# Substitutions in a minibinder against a bacterial nitroreductase domain-containing protein

Target sequence: MQAARTPHHPVEPIFLSRWSPRSYDASAMPEQDLMTILEAGRWAPSAYNVQPWRFLYAQRQDAHWSTFISLLDPFNQQWAAEASALVFLVSDTVMPGDETRPDAVSHYNSFDSGAAWAQIALQATALGYAAHAMAGLAFDRASEVLELPDRFKVEIGIAIGRQTDASRLPEDLQTREAPSDRMPLEQISFSGPFPSRFNPIAAE

Starting binder sequence: GLSLDFVLEFLKDVTTDEEIAAYFKQTNVDPAMAEALRKALRELFDASGPEEIEAKLKEFNRVMGEAMEMQSFR

This is the structural model for those sequences.
């Protein structure tokens, strides 16, 4: 596999080696490894430390496996079935109140869950696994099947496994099996206010 | 891509335009992409003869592949 990632500033290697492959070797993973990966997600920061994330998981040897896989869109089922674990990241949409204030709608549950996902992906990489998050799933069916109370929202599905050769994938997925590039840092990082040269209204 | 047998089994109880539309609506796929998927799937279900079936399955898989890429966190 040709490396596509060349940083302009010296980041830790793990930020470049983490990527989202689809080709997994169908191996069972020790439950302890999955718990370590989820533990990394547990240590993500969150607004007011409310920790809105919930991790609902199945390992490939578990009774829940076929049900969890069935919640993915069919295109994702064909490759994710070869992963070792599948995790649905769910968030609590309620910001808790106290004795003097009622519960409120959270403004940060999805943002905070993104931080937990990123830490999960990095820890999986550090243990020699890879993780691939996807929104290609049946969200309403997942909420029903996972028996979520109304306050909880499915954010993403995460496949975790040991990467293997892309040739195990269906042919149309093989050409997609490469790390993504990124926009140049200067197009996404600005000193001061948002630059007027990227104002879409100015294009009129 | 998905085989014809897999598509027919996966969606065996989803045959009307309304049922197909409802399925893709729940998946958070972009509305334009959801309509493209519905159209491609309808054309596959309506196809007759091996050549047309093969062509419509290929088109459905092409559109599905685009939708999957839009929904991957890479």
């Amino acid at each position: 596999m040709q490396a596509a990632r060349t940083p302009h500033h010296p980041v830790e290697p793990i930020f470049l080696s983490r990527w989202s492959p689809r080709s997994y070797d169908a191996s069972a993973m020790p439950e302890q490894d999955l718990m370590t990966i989820l533990e990394a997600g547990r240590w993500a920061p969150s607004a007011y430390n409310v920790q809105p994330w919930r991790f609902l998981y199945a390992q490939r040897q578990d009774a829940h496996w076929s049900t969890f896989i069935s919640l993915l869109d069919p295109f994702n089922q064909q490759w994710a079935a070869e992963a070792s674990a599948l995790v649905f990241l769910v968030s609590d949409t309620v910001m808790p109140g106290d004795e003097t204030r009622p519960d409120a709608v959270s403004h940060y549950n999805s943002f905070d869950s993104g931080a937990a996902w990123a830490q999960i992906a990095l820890q999986a990489t550090a243990l020699g696994y890879a993780a691939h998050a996807m929104a290609g799933l049946a969200f309403d069916r997942a909420s029903e099947v996972l028996e979520l109370p109304d306050r909880f929202k499915v954010e993403i599905g995460i496949a975790i496994g040991r990467q293997t050769d892309a040739s195990r994938l269906p042919e149309d997925l093989q050409t997609r099996e490469a790390p993504s590039d990124r926009m140049p840092l200067e197009q996404i990082s600005f000193s001061g206010p948002f630059p007027s040269r990227f104002n879409p209204i100015a294009a009129e | 891509g998905l085989s014809l047998d897999f598509v027919l089994e996966f969606l065996k109880d989803v045959t009307t335009d309304e049922e197909i539309a409802a399925y893709f609506k729940q998946t958070n796929v972009d509305p334009a992409m959801a309509e493209a998927l519905r159209k491609a799937l309808r054309e596959l279900f309506d196809a007759s003869g091996p050549e047309e079936i093969e062509a419509k399955l290929k088109e459905f898989n092409r559109v599905m592949g685009e939708a999957m890429e839009m929904q991957s966190f890479r």

All structures and binding effects here are computed predictions, not experimental measurements.

## Helices 1, 2 and 4

Q: The first variant combines F10→N and G65→L. Binder F10, in helix 1, rests on target P74, and the backbone of G65, in helix 4, hydrogen-bonds to target R176. Is the pair a help, a hindrance, or neither for binding?

A: Neither, really, in the prediction, so the start remains the parent sequence, the best design so far. L65 lies against target F75 and R176, but N10 makes no lasting contact. Binder Y23 also loses its hydrogen bond to target D73, and binder E69 its salt bridge to R176. Gains and losses may cancel.

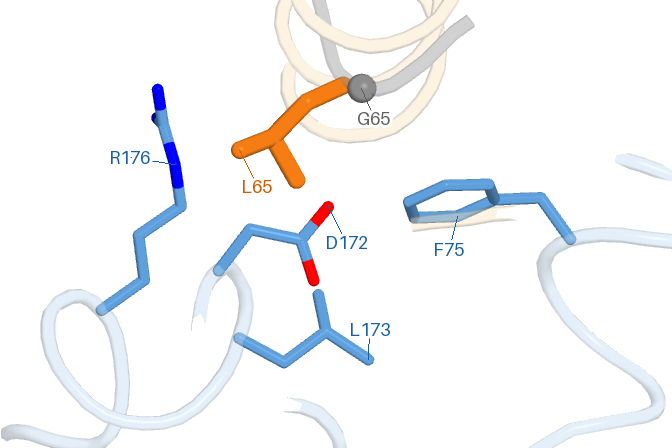
G65→L beside target F75, D172, L173 and R176, with the old side chain gray, the new one orange and the target's residues blue. Here and below, any dashes link polar atoms that lie close in one sampled model; some don't hold up in repeat predictions, and the text doesn't count them.

Q: Binder E69, in helix 4, forms salt bridges with target R22 and R176. With E69→N, is binding tightened or loosened?

A: Loosened, by the look of the prediction, and the parent sequence stays. The variant cannot be placed reliably on the target, plausibly because a neutral amide cannot replace a negative charge between arginines.

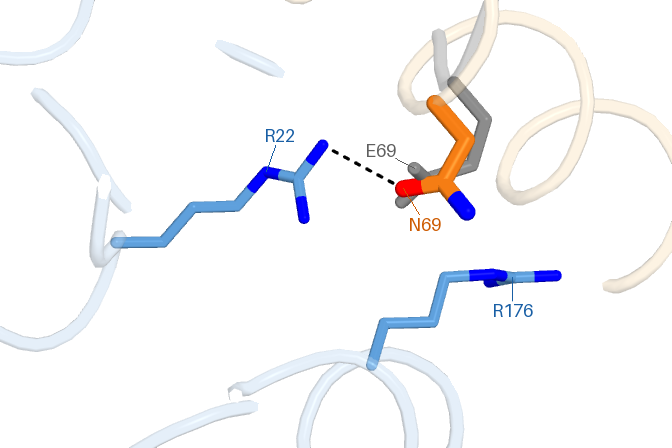
E69→N with target R22 and R176.

Q: Binder Q26, in helix 2, touches target A138 and D140 and hydrogen-bonds to the backbone of F139 and R141. Is Q26→D, together with E69→G at the salt-bridging position, likely to harm binding?

A: Yes, it is predicted to, and the pair is dropped. No dependable bound structure emerges. Losing E69's charge again could suffice, so this says little about D26.

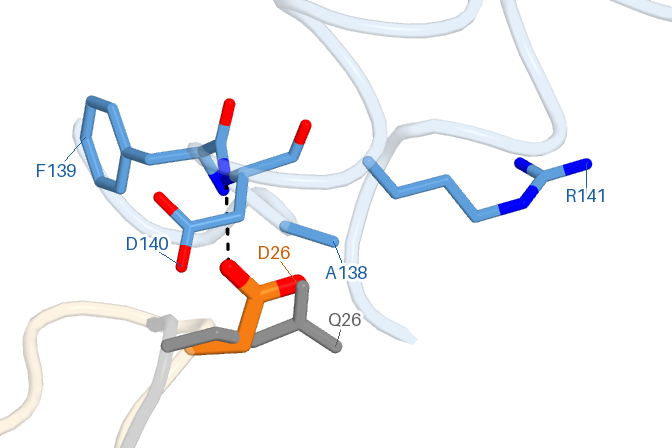
Q26→D with target A138, F139, D140 and R141.

Q: Binder M68, in helix 4, lies against target R22, F75 and L173. What is the verdict on M68→G: help, hindrance or neither?

A: A predicted help, and G68 joins the parent sequence. Glycine only grazes R22 and F75, while binder F6 gains contact with target Q77 and binder Y23 loses its hydrogen bond to target D73. These contacts do not explain the gain, though methionine may have crowded the site.

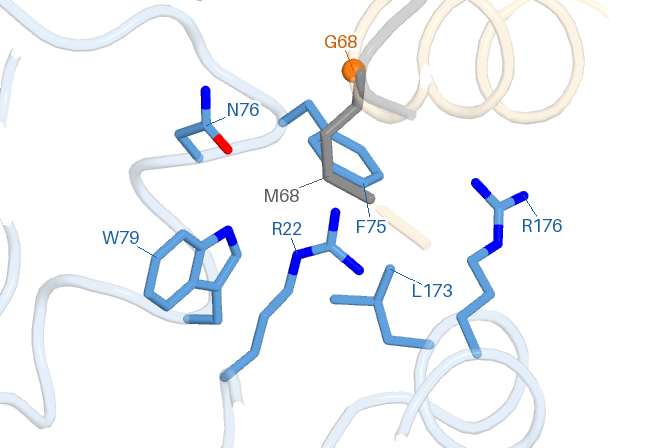
M68→G with target R22, F75, L173 and their neighbours.

Q: Binder Q26 now touches target A138 and D140 and bonds to the backbone of D140 and R141, while binder G65 keeps its backbone bond to target R176. With Q26→D and G65→S, is binding tightened or loosened?

A: Tightened, according to the model, and both are carried forward. D26 adds packing and backbone hydrogen bonds with target F139, despite the like charge of D140 nearby. S65 meets target F75 and offers its hydroxyl to R176, and binder M64 gains contact with target D73. The added hydrogen bonding may be responsible, but neither substitution can be credited alone.

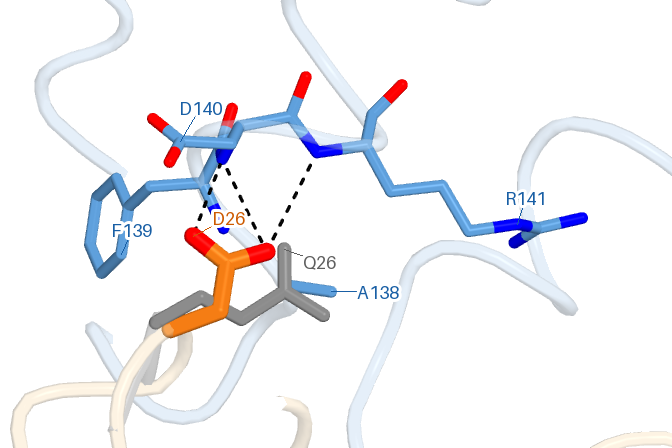
Q26→D beside target A138, F139, D140 and R141.

## The chain ends and helix 4

Q: Binder R74, at the C-terminus, hydrogen-bonds to target S180, to the backbone of R176 and A178, and through its own backbone to R182. Is R74→W likely to be harmful?

A: Yes, predicted binding is far worse, so R74 stays. The model finds no convincing placement. A bulky indole probably cannot reproduce the hydrogen bonds that arginine spreads along this target loop.

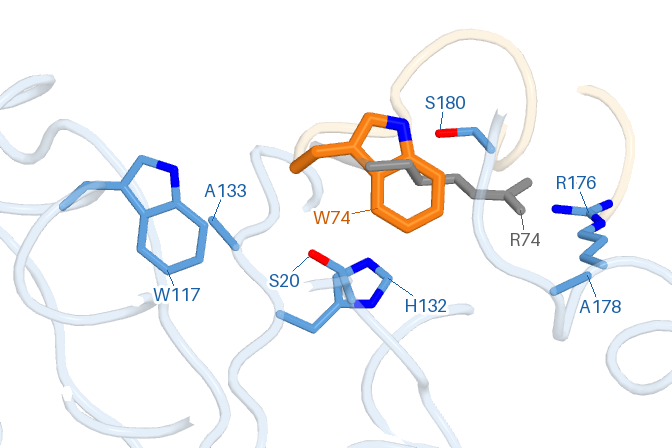
R74→W with target residues including S20, R176, A178 and S180.

Q: Binder M64, in helix 4, sits against target D73 and F75. Does M64→S help binding, hinder it, or do neither?

A: It hinders greatly in the prediction and is set aside. The bound arrangement becomes uncertain. Serine is presumably too short and polar to cover the ring of F75 as methionine does.

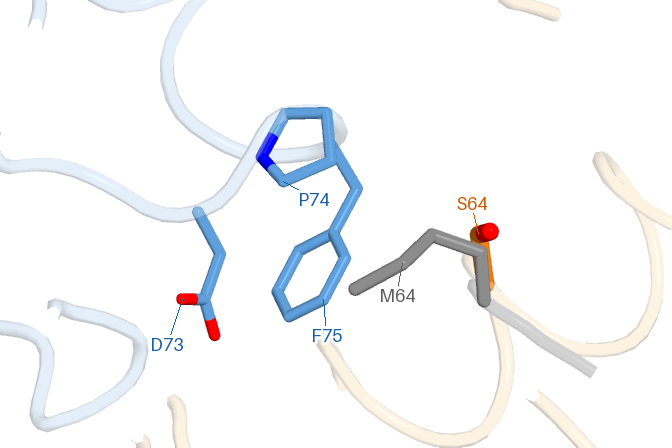
M64→S with target D73, P74 and F75.

Q: The backbone of binder G1 hydrogen-bonds to target D172, and S72, in the binder's tail, bonds to target R22 and H132. Do G1→K and S72→T together tighten or loosen binding?

A: They loosen it sharply, as modelled, and neither is kept. No trustworthy contacts can be read. Threonine's extra methyl might crowd the serine site, or lysine might disturb the N-terminus; the effects cannot be separated.

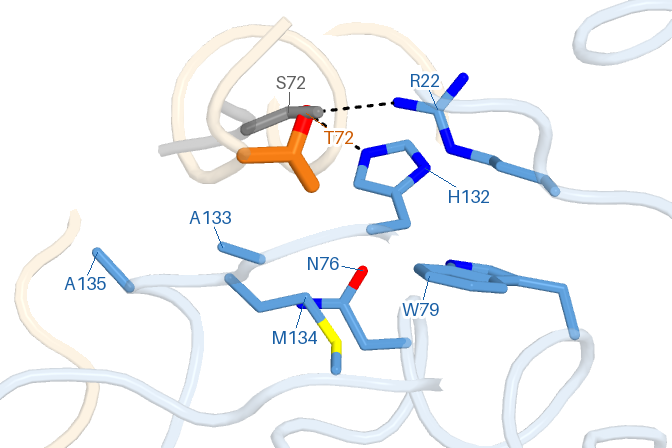
S72→T with target R22, H132 and surrounding residues.

## The helices and the N-terminus

Q: Binder F6, in helix 1, leans on target P74 and Q77, and binder E69 pairs with target R22 and R176. Are F6→R and E69→G likely to harm binding?

A: Yes, severe harm is predicted, and the parent sequence stands. The binder has no well-defined position. Losing an aromatic contact, a negative charge or both could account for this.

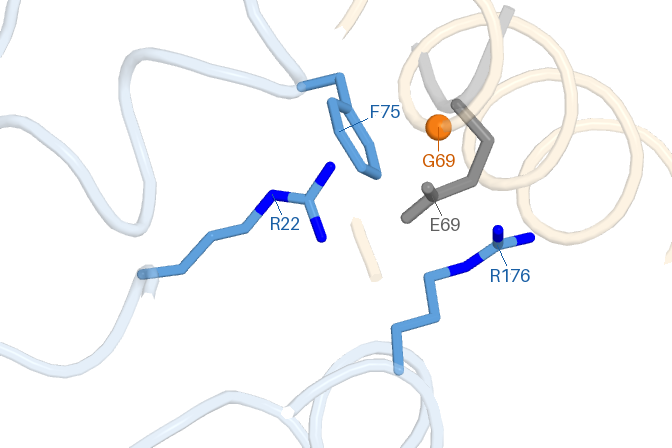
E69→G with target R22, F75 and R176.

Q: Binder D26 nestles against target A138, F139 and D140 and bonds to the backbone from F139 to R141. What is the verdict on D26→R?

A: A large hindrance to computed binding, so D26 stays. No reliable complex is obtained. Although arginine might seem a partner for target D140, the site probably prefers a compact acceptor for its backbone NH groups, and target R141 may repel a positive charge.

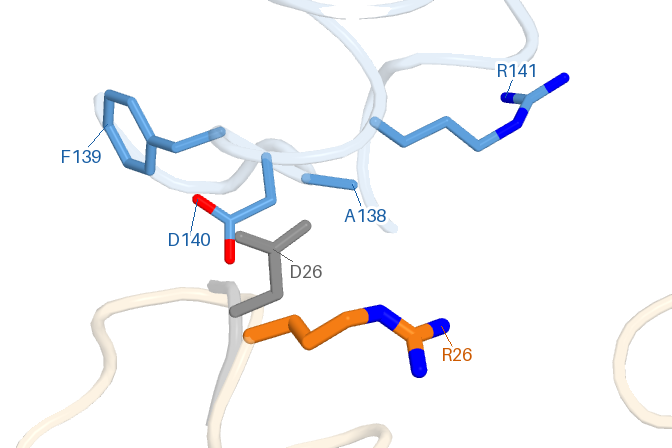
D26→R with target A138, F139, D140 and R141.

Q: Binder G1 reaches target D172 through its backbone. With G1→H alone, is binding tightened or loosened?

A: Much loosened, the prediction suggests, and G1 is retained. The variant's placement is unresolved. The backbone bond may depend on glycine's small size or flexibility, which would also fit the variant containing K1.

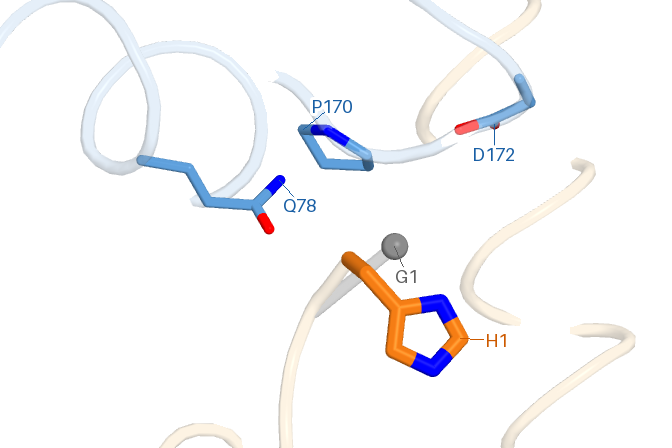
G1→H with target Q78, P170 and D172.

Q: Binder D26 bonds to the target backbone at F139 to R141, and binder E69 bridges target R22 and R176. Is combining D26→V with E69→R likely to be harmful?

A: Yes, binding is expected to be far weaker, and both are discarded. The model settles on no clear arrangement. Valine's side chain cannot accept hydrogen bonds, and R69 would bring positive charge toward the target's arginines, so either may contribute.

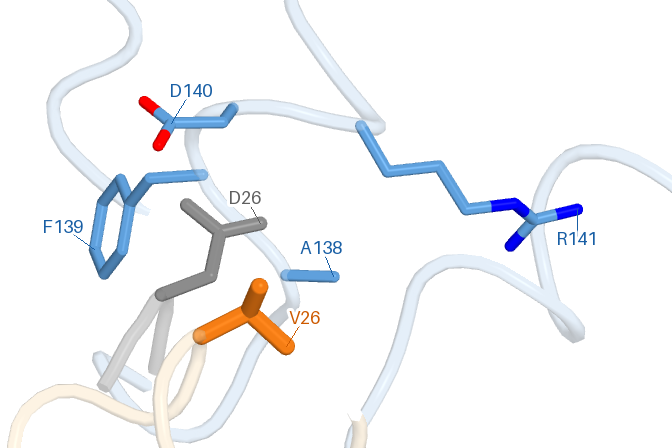
D26→V with target A138, F139, D140 and R141.

## The surface around target P74

Q: Binder L11, in helix 1, has no persistent contact with the target. Is L11→F a help, a hindrance or neither?

A: A large help in the prediction, and F11 enters the parent sequence. It reaches target P74, which binder L2, F6 and F10 also touch. Aromatic faces pack well against proline rings, so F11 plausibly extends a nonpolar cradle around P74.

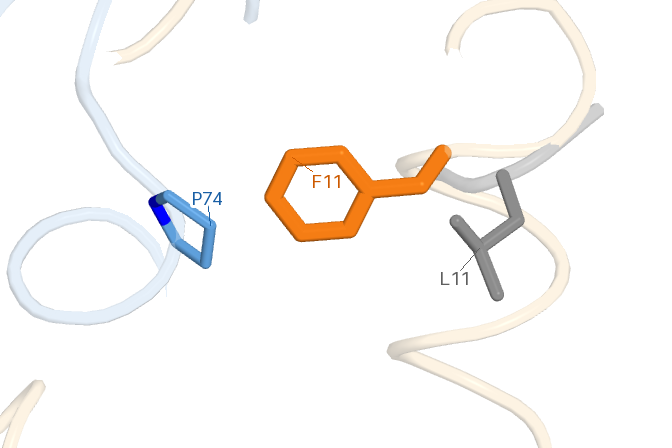
L11→F with target P74.

Q: Binder F10 now contacts target D73, P74 and Q77. Does F10→Y tighten or loosen binding?

A: It loosens modelled binding greatly, so F10 stays. Y10 still touches D73 and P74 and gains a hydrogen bond to the backbone of target L72, but no longer meets Q77. Binder Y23 loses contact with target P74, and binder D26 loses its backbone-to-backbone bond with target F139 and its bond to R141. Accommodating the hydroxyl may shift the binder at the expense of helix 2.

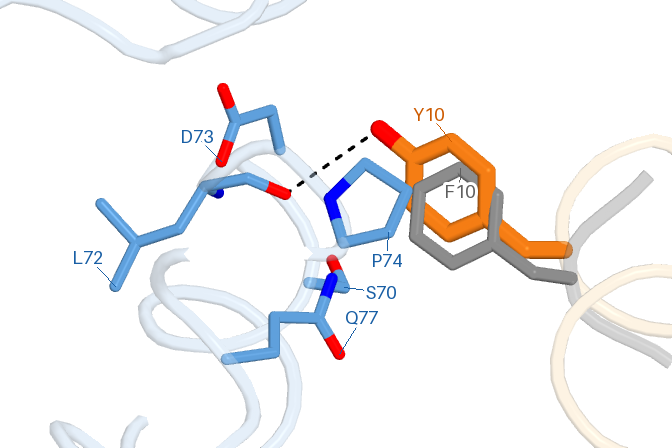
F10→Y with target S70, L72, D73, P74 and Q77.

Q: Binder L2, in the N-terminal loop, touches target P74 and Q78, while binder F10 covers target D73, P74 and Q77. Are L2→Y and F10→M likely to harm binding?

A: Yes, the predicted harm is large, and neither is adopted. No credible binding geometry results. Tyrosine may be too bulky at position 2, or methionine may fit less well than a flat ring, but neither is tested alone.

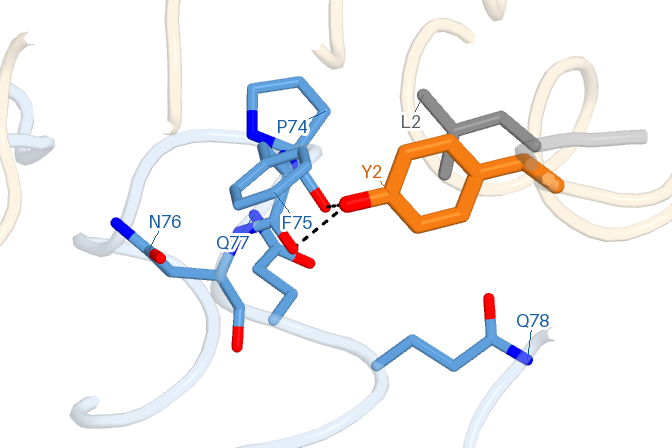
L2→Y with target P74, F75, N76, Q77 and Q78.

## The whole interface

The best design carries L11→F, Q26→D, G65→S and M68→G. It is predicted to bind far better than the start, with a confidently modelled interface.

Final binder sequence: GLSLDFVLEFFKDVTTDEEIAAYFKDTNVDPAMAEALRKALRELFDASGPEEIEAKLKEFNRVMSEAGEMQSFR

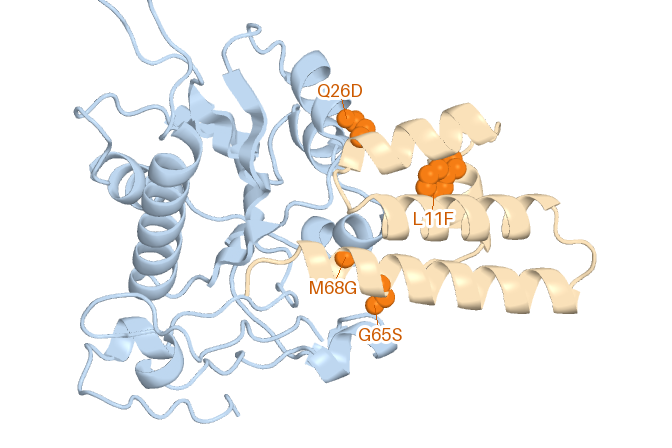
The final complex, with the target pale blue, the binder pale orange and side chains that differ from the start as orange spheres.

Around target P74, the predictions favor nonpolar packing from binder L2, F6, F10 and F11, with the clearest evidence for phenylalanine at 10 and 11. Against the target backbone at F139 to R141, they favor a small acceptor, D26, whose benefit appears only alongside S65. In helix 4 they favor methionine at 64 against target F75, small residues at 65 and 68, and acidic E69 between target R22 and R176.

At the binder's ends, the predictions favor keeping G1 and the hydrogen-bonding R74. Binder S72 bonds to target R22 and H132, while binder Q71 and F73 pair with the target backbone at A135 and A133, although that pairing is untested by substitution.

The predictions argue against removing the charge at 69, placing arginine at 26, adding a hydroxyl to F10, shortening M64 to serine, or putting bulky rings at either end of the binder.